Client: A phenylalanine sits in a loop of my target, with two more close behind it and acidic residues nearby. The protein is a chemotaxis phosphatase CheX-like domain-containing protein from unclassified Desulfobacteraceae, and the sequence may be just one domain.

The target is: MNDQVKKILSDVAVKTLEDLAFIFSFPEEEGDDIPVDSSVAVSVSFSGPFSGTLVIRISNQVLPELTANMLGVEEEETTIDQKNDALKETINVICGNLLPAIAGKEALFNINTPCIISDGESEIEEDGAKTDYVARLSIDDDQCDLFLFIDGKIPSSITQEVREND

My starting nanobody is: QVQLQESGGGSVQPGGSLTLSCAASGYIDSNSIMGWFRQAPGKENEGVAAIRLAGGKTTYADSVKGRFTISRDNAKDTVYLRMNSLKPEDTAIYYCASKNFGLGSGRLWDYWGQGTQVTVSS

Predicted complex (target, then binder):
């Protein structure tokens, strides 16, 4: 279960960066967190057959390229608002592909609006009992990390069942 | 809409070279990205190289850096992939694709060609 969810997270994230912005990334098993002062992070929460939060943190060295490739502008012309919007779209696409890959195409989720994580906030909840899945992606000499926090646990049989309404 | 036609595929021995062409017809936004993907038997589709039509910025997968070169001729609406030092693992169907810009579209690459086979074998 844990290895499969981590692999799905990594695979979806790698494919999404490639498809949205033609950014090639490679999963790493280990790595340090990206410093807060040299990166931007966005979170998105979701609810459904299971609930949780997805976080993306991307290096300031990569975010201009992501933004430029998504918007059709030069990297040097990207504004803070454009970068935030591009990262929000990226995590939204990752989340929308991730949840069906875990729970099956028939599962229904509500995905909330992505939010920028402010200075000094940690993507890791104070409650250390939550299940964490981490995908660390290498992009040349830079980094993009995904953190998946699940409220409780993912039911092992969820992908094969359809709940009847009475 | 945009139609993409690949050409230039074929068979070559290891260490050989091939150049693929992708001719676009229809409307192409000057800010579009055109690129090459490939799919080897039993493997998932993977990105190979891309070029932004405005400005000519290029990006390559690590596996092809230094061996492949993407280029464009905007007057002919054509993108090229020059493949040198070919290896057996480069064997795949190569697809040309183009992407228009925008947020919130949910669509990643708008148009795809039919593919051209590249085979590298001894």
């Amino acid at each position: 279960m844990n290895d499969q969810v981590k692999k799905i997270l990594s695979d979806v994230a790698v494919k999404t960066l490639e498809d949205l912005a033609f950014i090639f990334s490679f999963p790493e098993e280990e790595g340090d967190d990206i410093p807060v002062d040299s990166s931007v992070a966005v979170s998105v929460s979701f609810s459904g057959p299971f609930s949780g939060t997805l976080v993306i943190r991307i290096s300031n060295q990569v975010l201009p390229e992501l933004t430029a490739n998504m918007l059709g502008v030069e990297e040097e012309e990207t504004t803070i608002d454009q970068k935030n919007d591009a990262l929000k779209e990226t995590i939204n696409v990752i989340c929308g592909n991730l949840l069906p890959a875990i729970a099956g195409k028939e599962a229904l989720f509500n995905i909330n609006t992505p939010c920028i994580i402010s200075d000094g906030e940690s993507e890791i909840e104070e409650d250390g009992a939550k299940t964490d899945y981490v995908a660390r992606l290498s992009i040349d000499d830079d980094q993009c990390d995904l953190f998946l926090f699940i409220d409780g646990k993912i039911p092992s049989s969820i992908t094969q069942e359809v709940r009847e309404n009475d | 809409q945009v139609q993409l036609q690949e050409s230039g595929g074929g068979s070559v021995q290891p260490g050989g070279s091939l150049t693929l062409s992708c001719a676009a017809s229809g409307y192409i936004d000057s800010n579009s990205i055109m690129g090459w993907f490939r799919q080897a038997p039993g493997k998932e589709n993977e990105g190979v190289a891309a070029i932004r039509l405005a400005g000519g910025k290029t990006t390559y997968a690590d596996s092809v850096k230094g061996r492949f070169t993407i280029s464009r001729d905007n007057a002919k609406d054509t993108v090229y992939l020059r493949m040198n030092s070919l290896k057996p693992e480069d064997t795949a169907i190569y697809y040309c694709a183009s992407k228009n810009f925008g947020l919130g579209s949910g669509r990643l690459w708008d148009y795809w060609g039919q593919g051209t086979q590249v085979t590298v074998s001894s």

Consultant: Every structure and effect on binding here is a model's prediction, presumably sensible but unmeasured. Numbering runs sequentially along each chain, without an antibody scheme. Swaps are always in the binder, and each mutant is compared with the parent, the best design so far.

Client: What happens with Arg52Tyr in CDR2 and Leu103Thr in CDR3?

Consultant: This mutant scores below the starting design. It gives up a positive charge and a hydrophobic side chain, but neither design has a reliable placement on the target, so contacts cannot explain why.

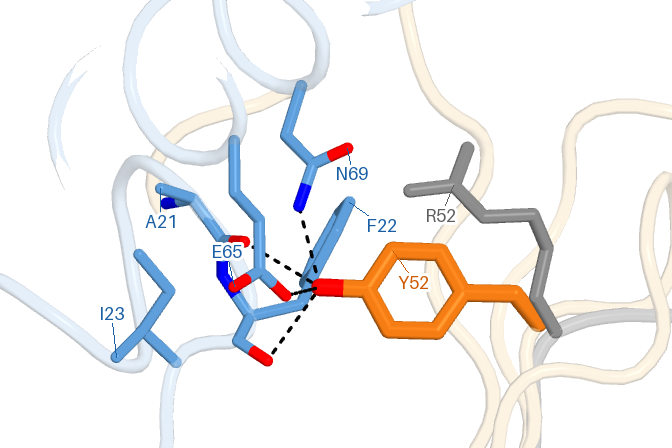
Arg52Tyr near target Phe22, Glu65 and Asn69, with the old binder overlaid on the new pose; the old side chain is gray, the new one orange and target residues blue. The close-ups each come from a single predicted structure, whose polar contacts are dashed; only those that persist from model to model count as bonds in the text.

Client: And Arg52Ile with Leu103Glu?

Consultant: Predicted affinity decreases. Both swaps make the binder more negative, which might be unwelcome near acidic target residues, but the pose remains uncertain.

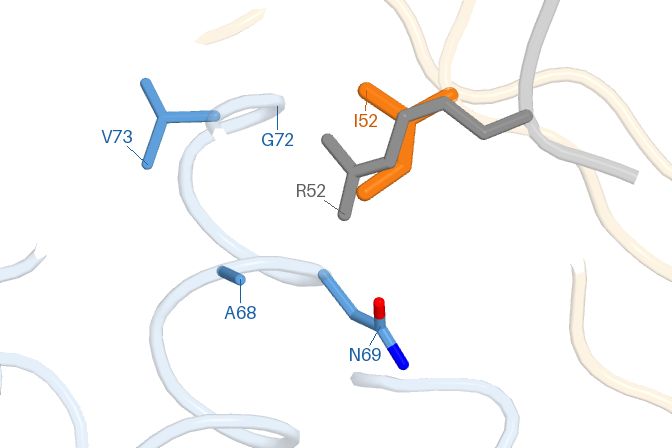
Arg52Ile beside target Ala68, Asn69, Gly72 and Val73.

Client: What about Gly102Ala alone?

Consultant: It is inferior by the score. Alanine restricts the CDR3 backbone more than glycine does, though without a dependable pose I cannot tie that to the interface.

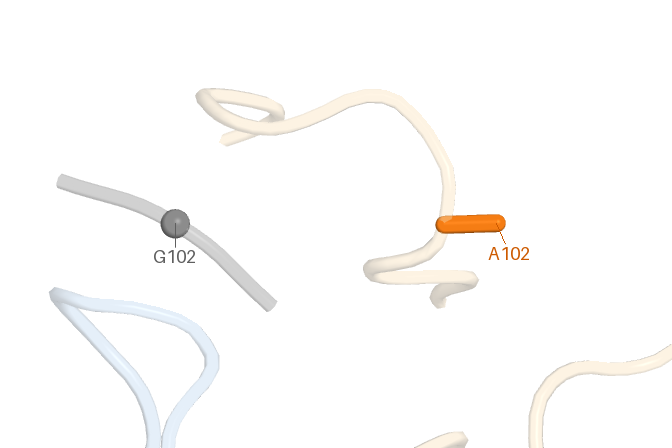
Gly102Ala, with the old binder overlaid on the new pose and no target residue close enough to draw.

Client: How does Leu103Trp fare?

Consultant: The mutant is less likely to bind, by the model. A large aromatic side chain in CDR3 leaves the placement unresolved, and the starting design remains the parent.

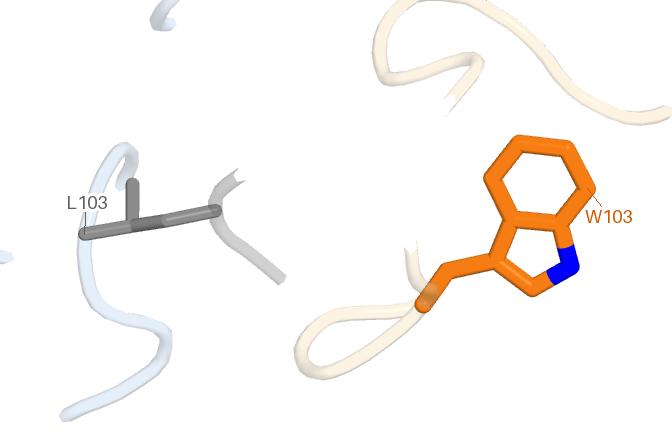
Leu103Trp, with the old binder overlaid on the new pose and no target residue within drawing range.

Client: What do Ala54Ile and Thr59Arg do in CDR2?

Consultant: Predicted affinity increases greatly, and this mutant becomes the parent. There is now a credible pose, in which binder Arg59 forms salt bridges with target Glu65 and Asp140, while binder Ile54 only grazes target Glu74. Arginine offers reach and positive charge that threonine lacks, so it seems the likelier contributor, although the swaps are not tested separately.

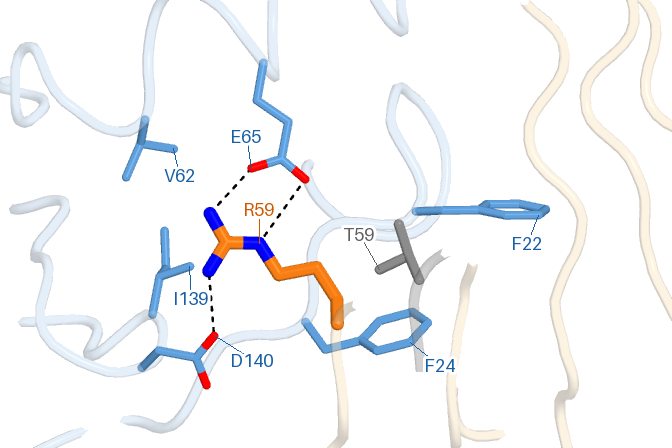
Thr59Arg with target Phe22, Phe24, Glu65 and Asp140.

Client: On that parent, what about Asn31Ser in CDR1 and Lys57Asn in CDR2?

Consultant: The pair scores far below it. In the parent, Asn31 rests against target Val73, and Lys57 lies along target Glu65, making salt bridges to that residue and target Glu75. The mutant has no trustworthy pose. A short, neutral asparagine cannot replace those salt bridges, which is a plausible cause, but shortening residue 31 may also matter.

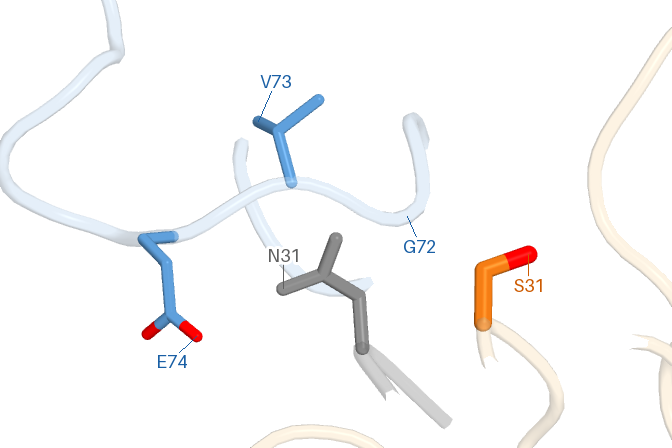
Asn31Ser next to target Gly72, Val73 and Glu74.

Client: And Arg59Asp together with Phe101Tyr in CDR3?

Consultant: They are expected to reduce affinity sharply. The pose again becomes uncertain. Aspartate puts a negative charge where arginine pairs with target Glu65 and Asp140, so repulsion is a reasonable inference. Tyrosine also adds a hydroxyl to a ring that meets target Gly72 in the parent, and its share is unknown.

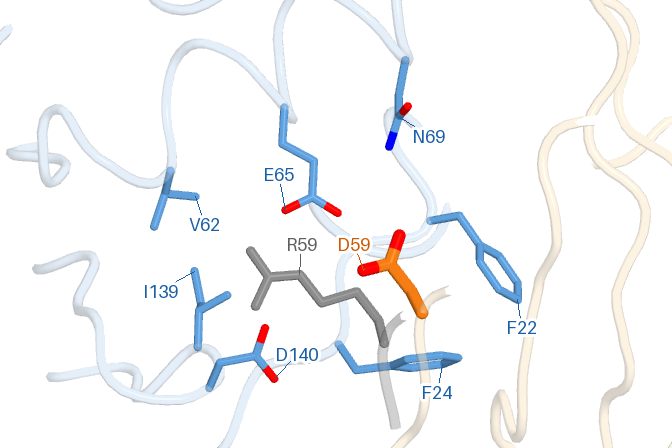
Arg59Asp with target Phe22, Phe24, Glu65 and Asp140.

Client: What does Trp109Phe do?

Consultant: It is superior by the score and is carried forward. Neither ring at this CDR3 position keeps a consistent contact with the target, but binder Phe101 gains packing against target Met70. The smaller ring may let the loop settle differently, which would make the benefit indirect.

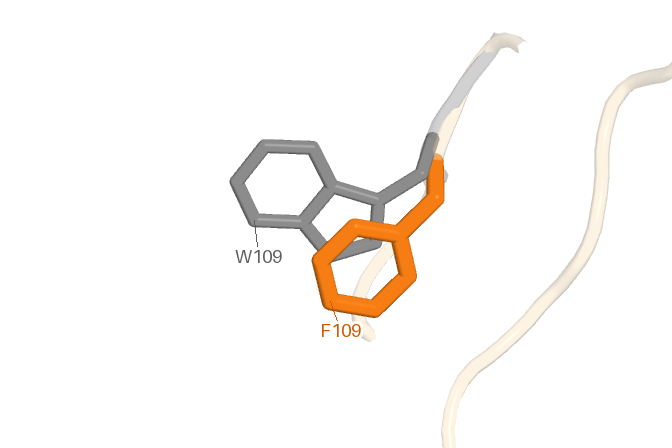
Trp109Phe, with no target residue near enough to draw.

Client: How about Asp29Pro in CDR1 with Ala50Tyr in CDR2?

Consultant: By the model, this mutant is much less likely to bind. Residue 29 has no stable target contact in either form. Binder Ala50 fits against target Phe22 and Phe24, whereas tyrosine keeps only Phe22 of that pair and hydrogen bonds to target Glu65 and Asn69.

Elsewhere, binder Arg52, Arg59 and Phe101 gain contacts with target Glu75, Phe24 and Asn69, respectively, while binder Asn31, Phe37 and Ala97 lose theirs with target Val73, Phe24 and Phe22. That suggests an interface shifting to accommodate bulk.

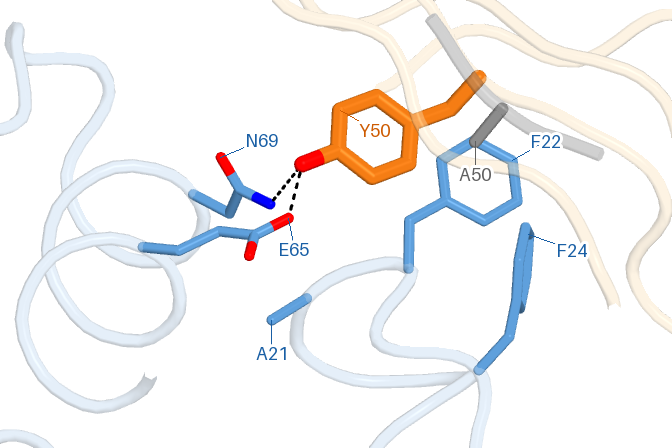
Ala50Tyr among target Phe22, Phe24, Glu65 and Asn69.

Client: What comes of Asn31Leu plus Phe101Trp?

Consultant: Predicted affinity decreases. Binder Asn31 hydrogen bonds to the backbone of target Gly72 and nestles against Gly72 and Val73; leucine cannot make that bond and holds no lasting contact. Binder Phe101 spans target Met70, Leu71 and Gly72, but tryptophan retains only Leu71.

New contacts at binder Ser32, Arg52 and Ile54 come with losses at Phe37, Gly47 and Lys99. Either swap could be spoiling the fit along this stretch.

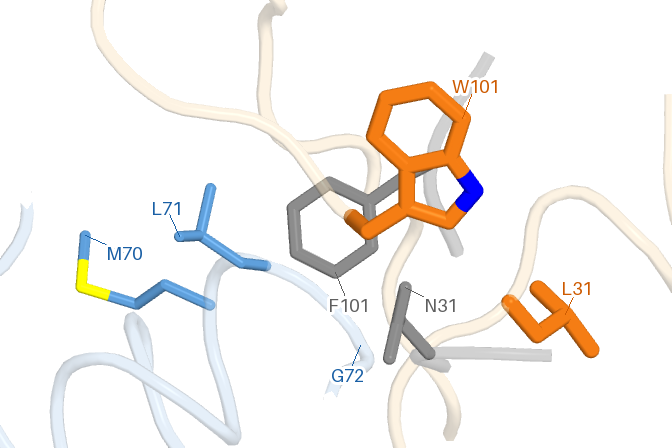
Phe101Trp and Asn31Leu with target Met70, Leu71 and Gly72, the old binder overlaid on the new pose.

Client: And Ala50Tyr by itself?

Consultant: It scores far below the parent, so this swap needs no accompanying proline to do harm. Tyrosine here still touches target Phe22 and Phe24, but binder Asn31 loses target Val73. I infer that alanine lets the target's rings approach closely, while a bulky replacement disturbs the fit farther away.

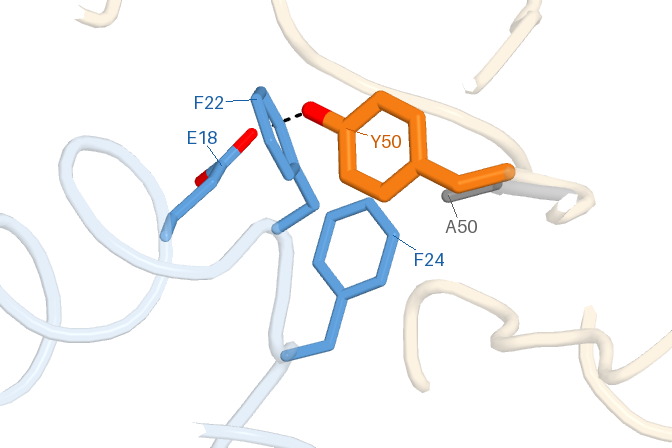
Ala50Tyr beside target Glu18, Phe22 and Phe24.

Client: What about Ile33Pro and Gly35Tyr, both in CDR1?

Consultant: That mutant is far inferior by the score. The parent's Ile33 sits against target Phe22 and Asn69, and its Gly35 just brushes Phe22. The mutant cannot be placed with confidence. Proline may distort the backbone, and tyrosine may fill space the target's ring needs; the two effects cannot be separated.

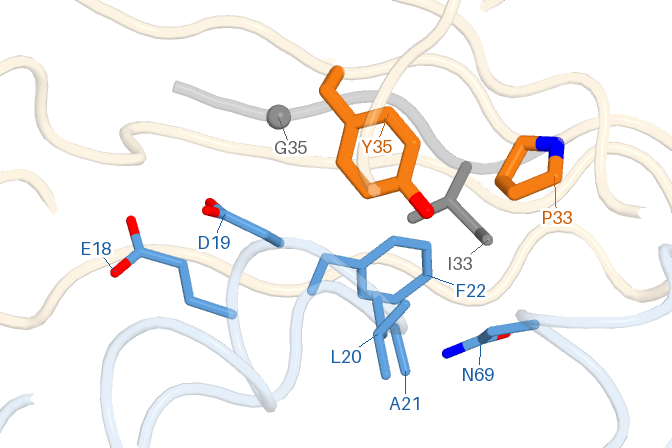
Ile33Pro and Gly35Tyr with target Glu18 through Phe22 and Asn69.

Client: Suppose Ile33Met comes with Gly106Ser in CDR3?

Consultant: The combination is expected to reduce affinity. Methionine keeps the contacts with target Phe22 and Asn69, and residue 106 has no persistent partner before or after. Binder Ala97 does lose its contact with target Phe22, hinting at a poorer fit around that ring.

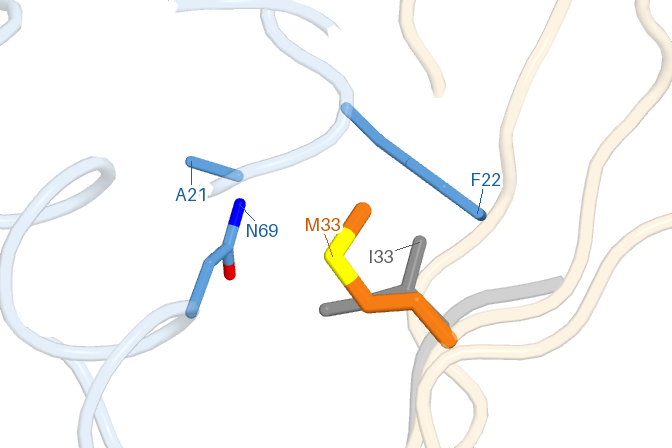
Ile33Met near target Ala21, Phe22 and Asn69.

Client: And Ile33Leu with Leu108Met in CDR3?

Consultant: This mutant scores above the parent and replaces it, carrying both swaps. Leucine meets the same target residues as isoleucine, Phe22 and Asn69. Binder Leu108 skims target Met70 and Asn69, while methionine there makes no regular contact. Leucine's different branching may fit more comfortably, but the contacts do not explain the gain.

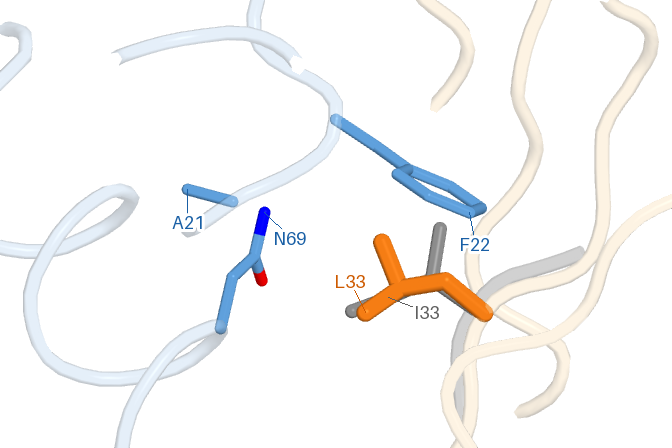
Ile33Leu near target Ala21, Phe22 and Asn69.

Client: From there, what do Leu33Met and Ala50Tyr give?

Consultant: Predicted affinity decreases steeply. Methionine preserves the contacts of residue 33, and tyrosine touches target Phe22 and Phe24 while adding hydrogen bonds to target Glu65 and Asn69. However, binder Asn31 loses target Val73, and binder Asp62 comes close to the similarly charged target Asp140. Extra hydrogen bonds apparently fail to make up for the altered fit.

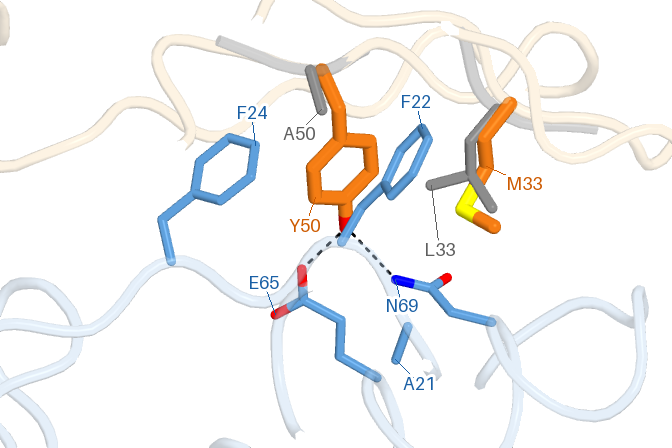
Ala50Tyr and Leu33Met among target Phe22, Phe24, Glu65 and Asn69.

Client: What if Leu33Met is paired with Asn100Asp in CDR3?

Consultant: The model rates it less likely to bind. Residue 33 keeps its partners, and residue 100 has no firm contact either way. Binder Phe37 gains target Glu18, but binder Asn31 again loses target Val73, and binder Asp62 approaches target Asp140. Methionine's flexibility or the added negative charge could be responsible.

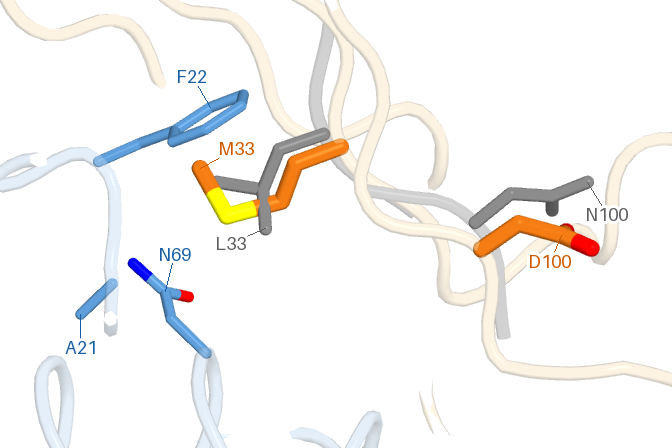
Leu33Met and Asn100Asp with target Ala21, Phe22 and Asn69.

Client: And Leu33Met with Phe101Leu?

Consultant: By the score, it is greatly inferior. Methionine still meets target Phe22 and Asn69, but leucine at 101 trades target Met70, Leu71 and Gly72 for Asn69, and binder Asn31 loses target Val73. A flat phenyl ring may cover that stretch better, though this swap is not isolated.

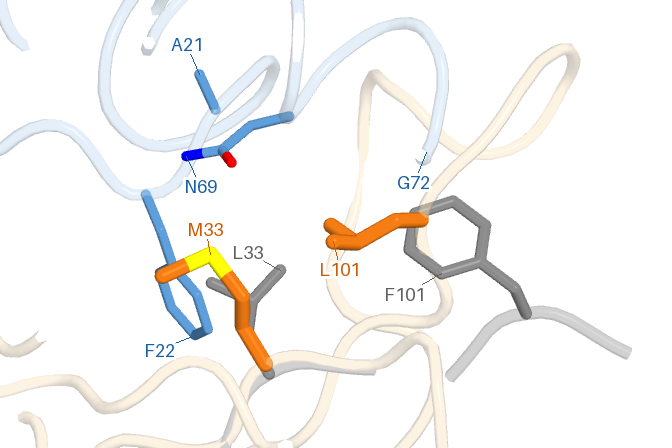
Phe101Leu and Leu33Met with target Phe22, Asn69 and Gly72, the old binder overlaid on the new pose.

Client: Which design comes out best overall?

Consultant: The one carrying Ile33Leu, Ala54Ile, Thr59Arg, Leu108Met and Trp109Phe. It scores far above the start and has a confidently predicted interface.

Its sequence is: QVQLQESGGGSVQPGGSLTLSCAASGYIDSNSLMGWFRQAPGKENEGVAAIRLIGGKTRYADSVKGRFTISRDNAKDTVYLRMNSLKPEDTAIYYCASKNFGLGSGRMFDYWGQGTQVTVSS

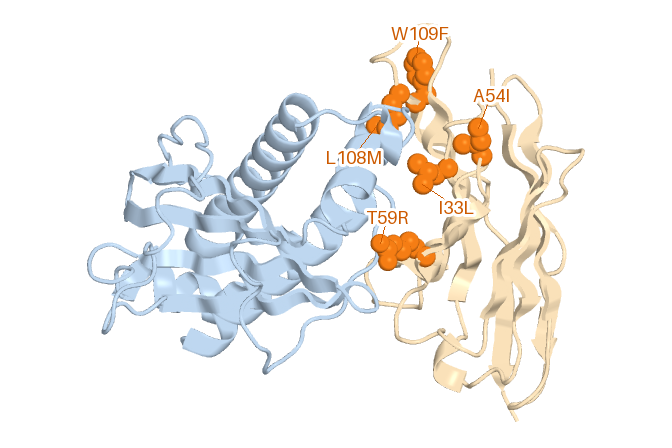
The whole final complex, with the target pale blue, the binder pale orange and side chains that differ from the start as orange spheres.

Client: So what does this target want from a binder?

Consultant: The predictions favor a snug, uncrowded surface around target Phe22, formed by binder Leu33, Phe37, Ala50 and Lys99, with the small Ala50 also meeting target Phe24. They favor long, positive side chains facing the acids: binder Lys57 pairs with target Glu65 and Glu75, binder Arg59 with target Glu65 and Asp140, and binder Lys65 with target Asp140.

Along target Met70 to Val73, the preferred binder residues are a phenylalanine at 101 and a hydrogen-bonding asparagine at 31. Further modelled hydrogen bonds link binder Arg52 to target Asn69, binder Lys99 to the backbone of target Asp19, and the backbones of binder Asn45 and Gly47 to target Lys15 and Glu18.

The clearest thing to avoid is tyrosine at binder position 50. Paired swaps also argue, less directly, against removing the positive charge at 57 or 59, putting proline or methionine at 33, adding bulk at 35, or replacing Asn31 or Phe101. Positions without a stable target contact deserve attention too, since phenylalanine in place of tryptophan at 109 is by itself expected to enhance affinity.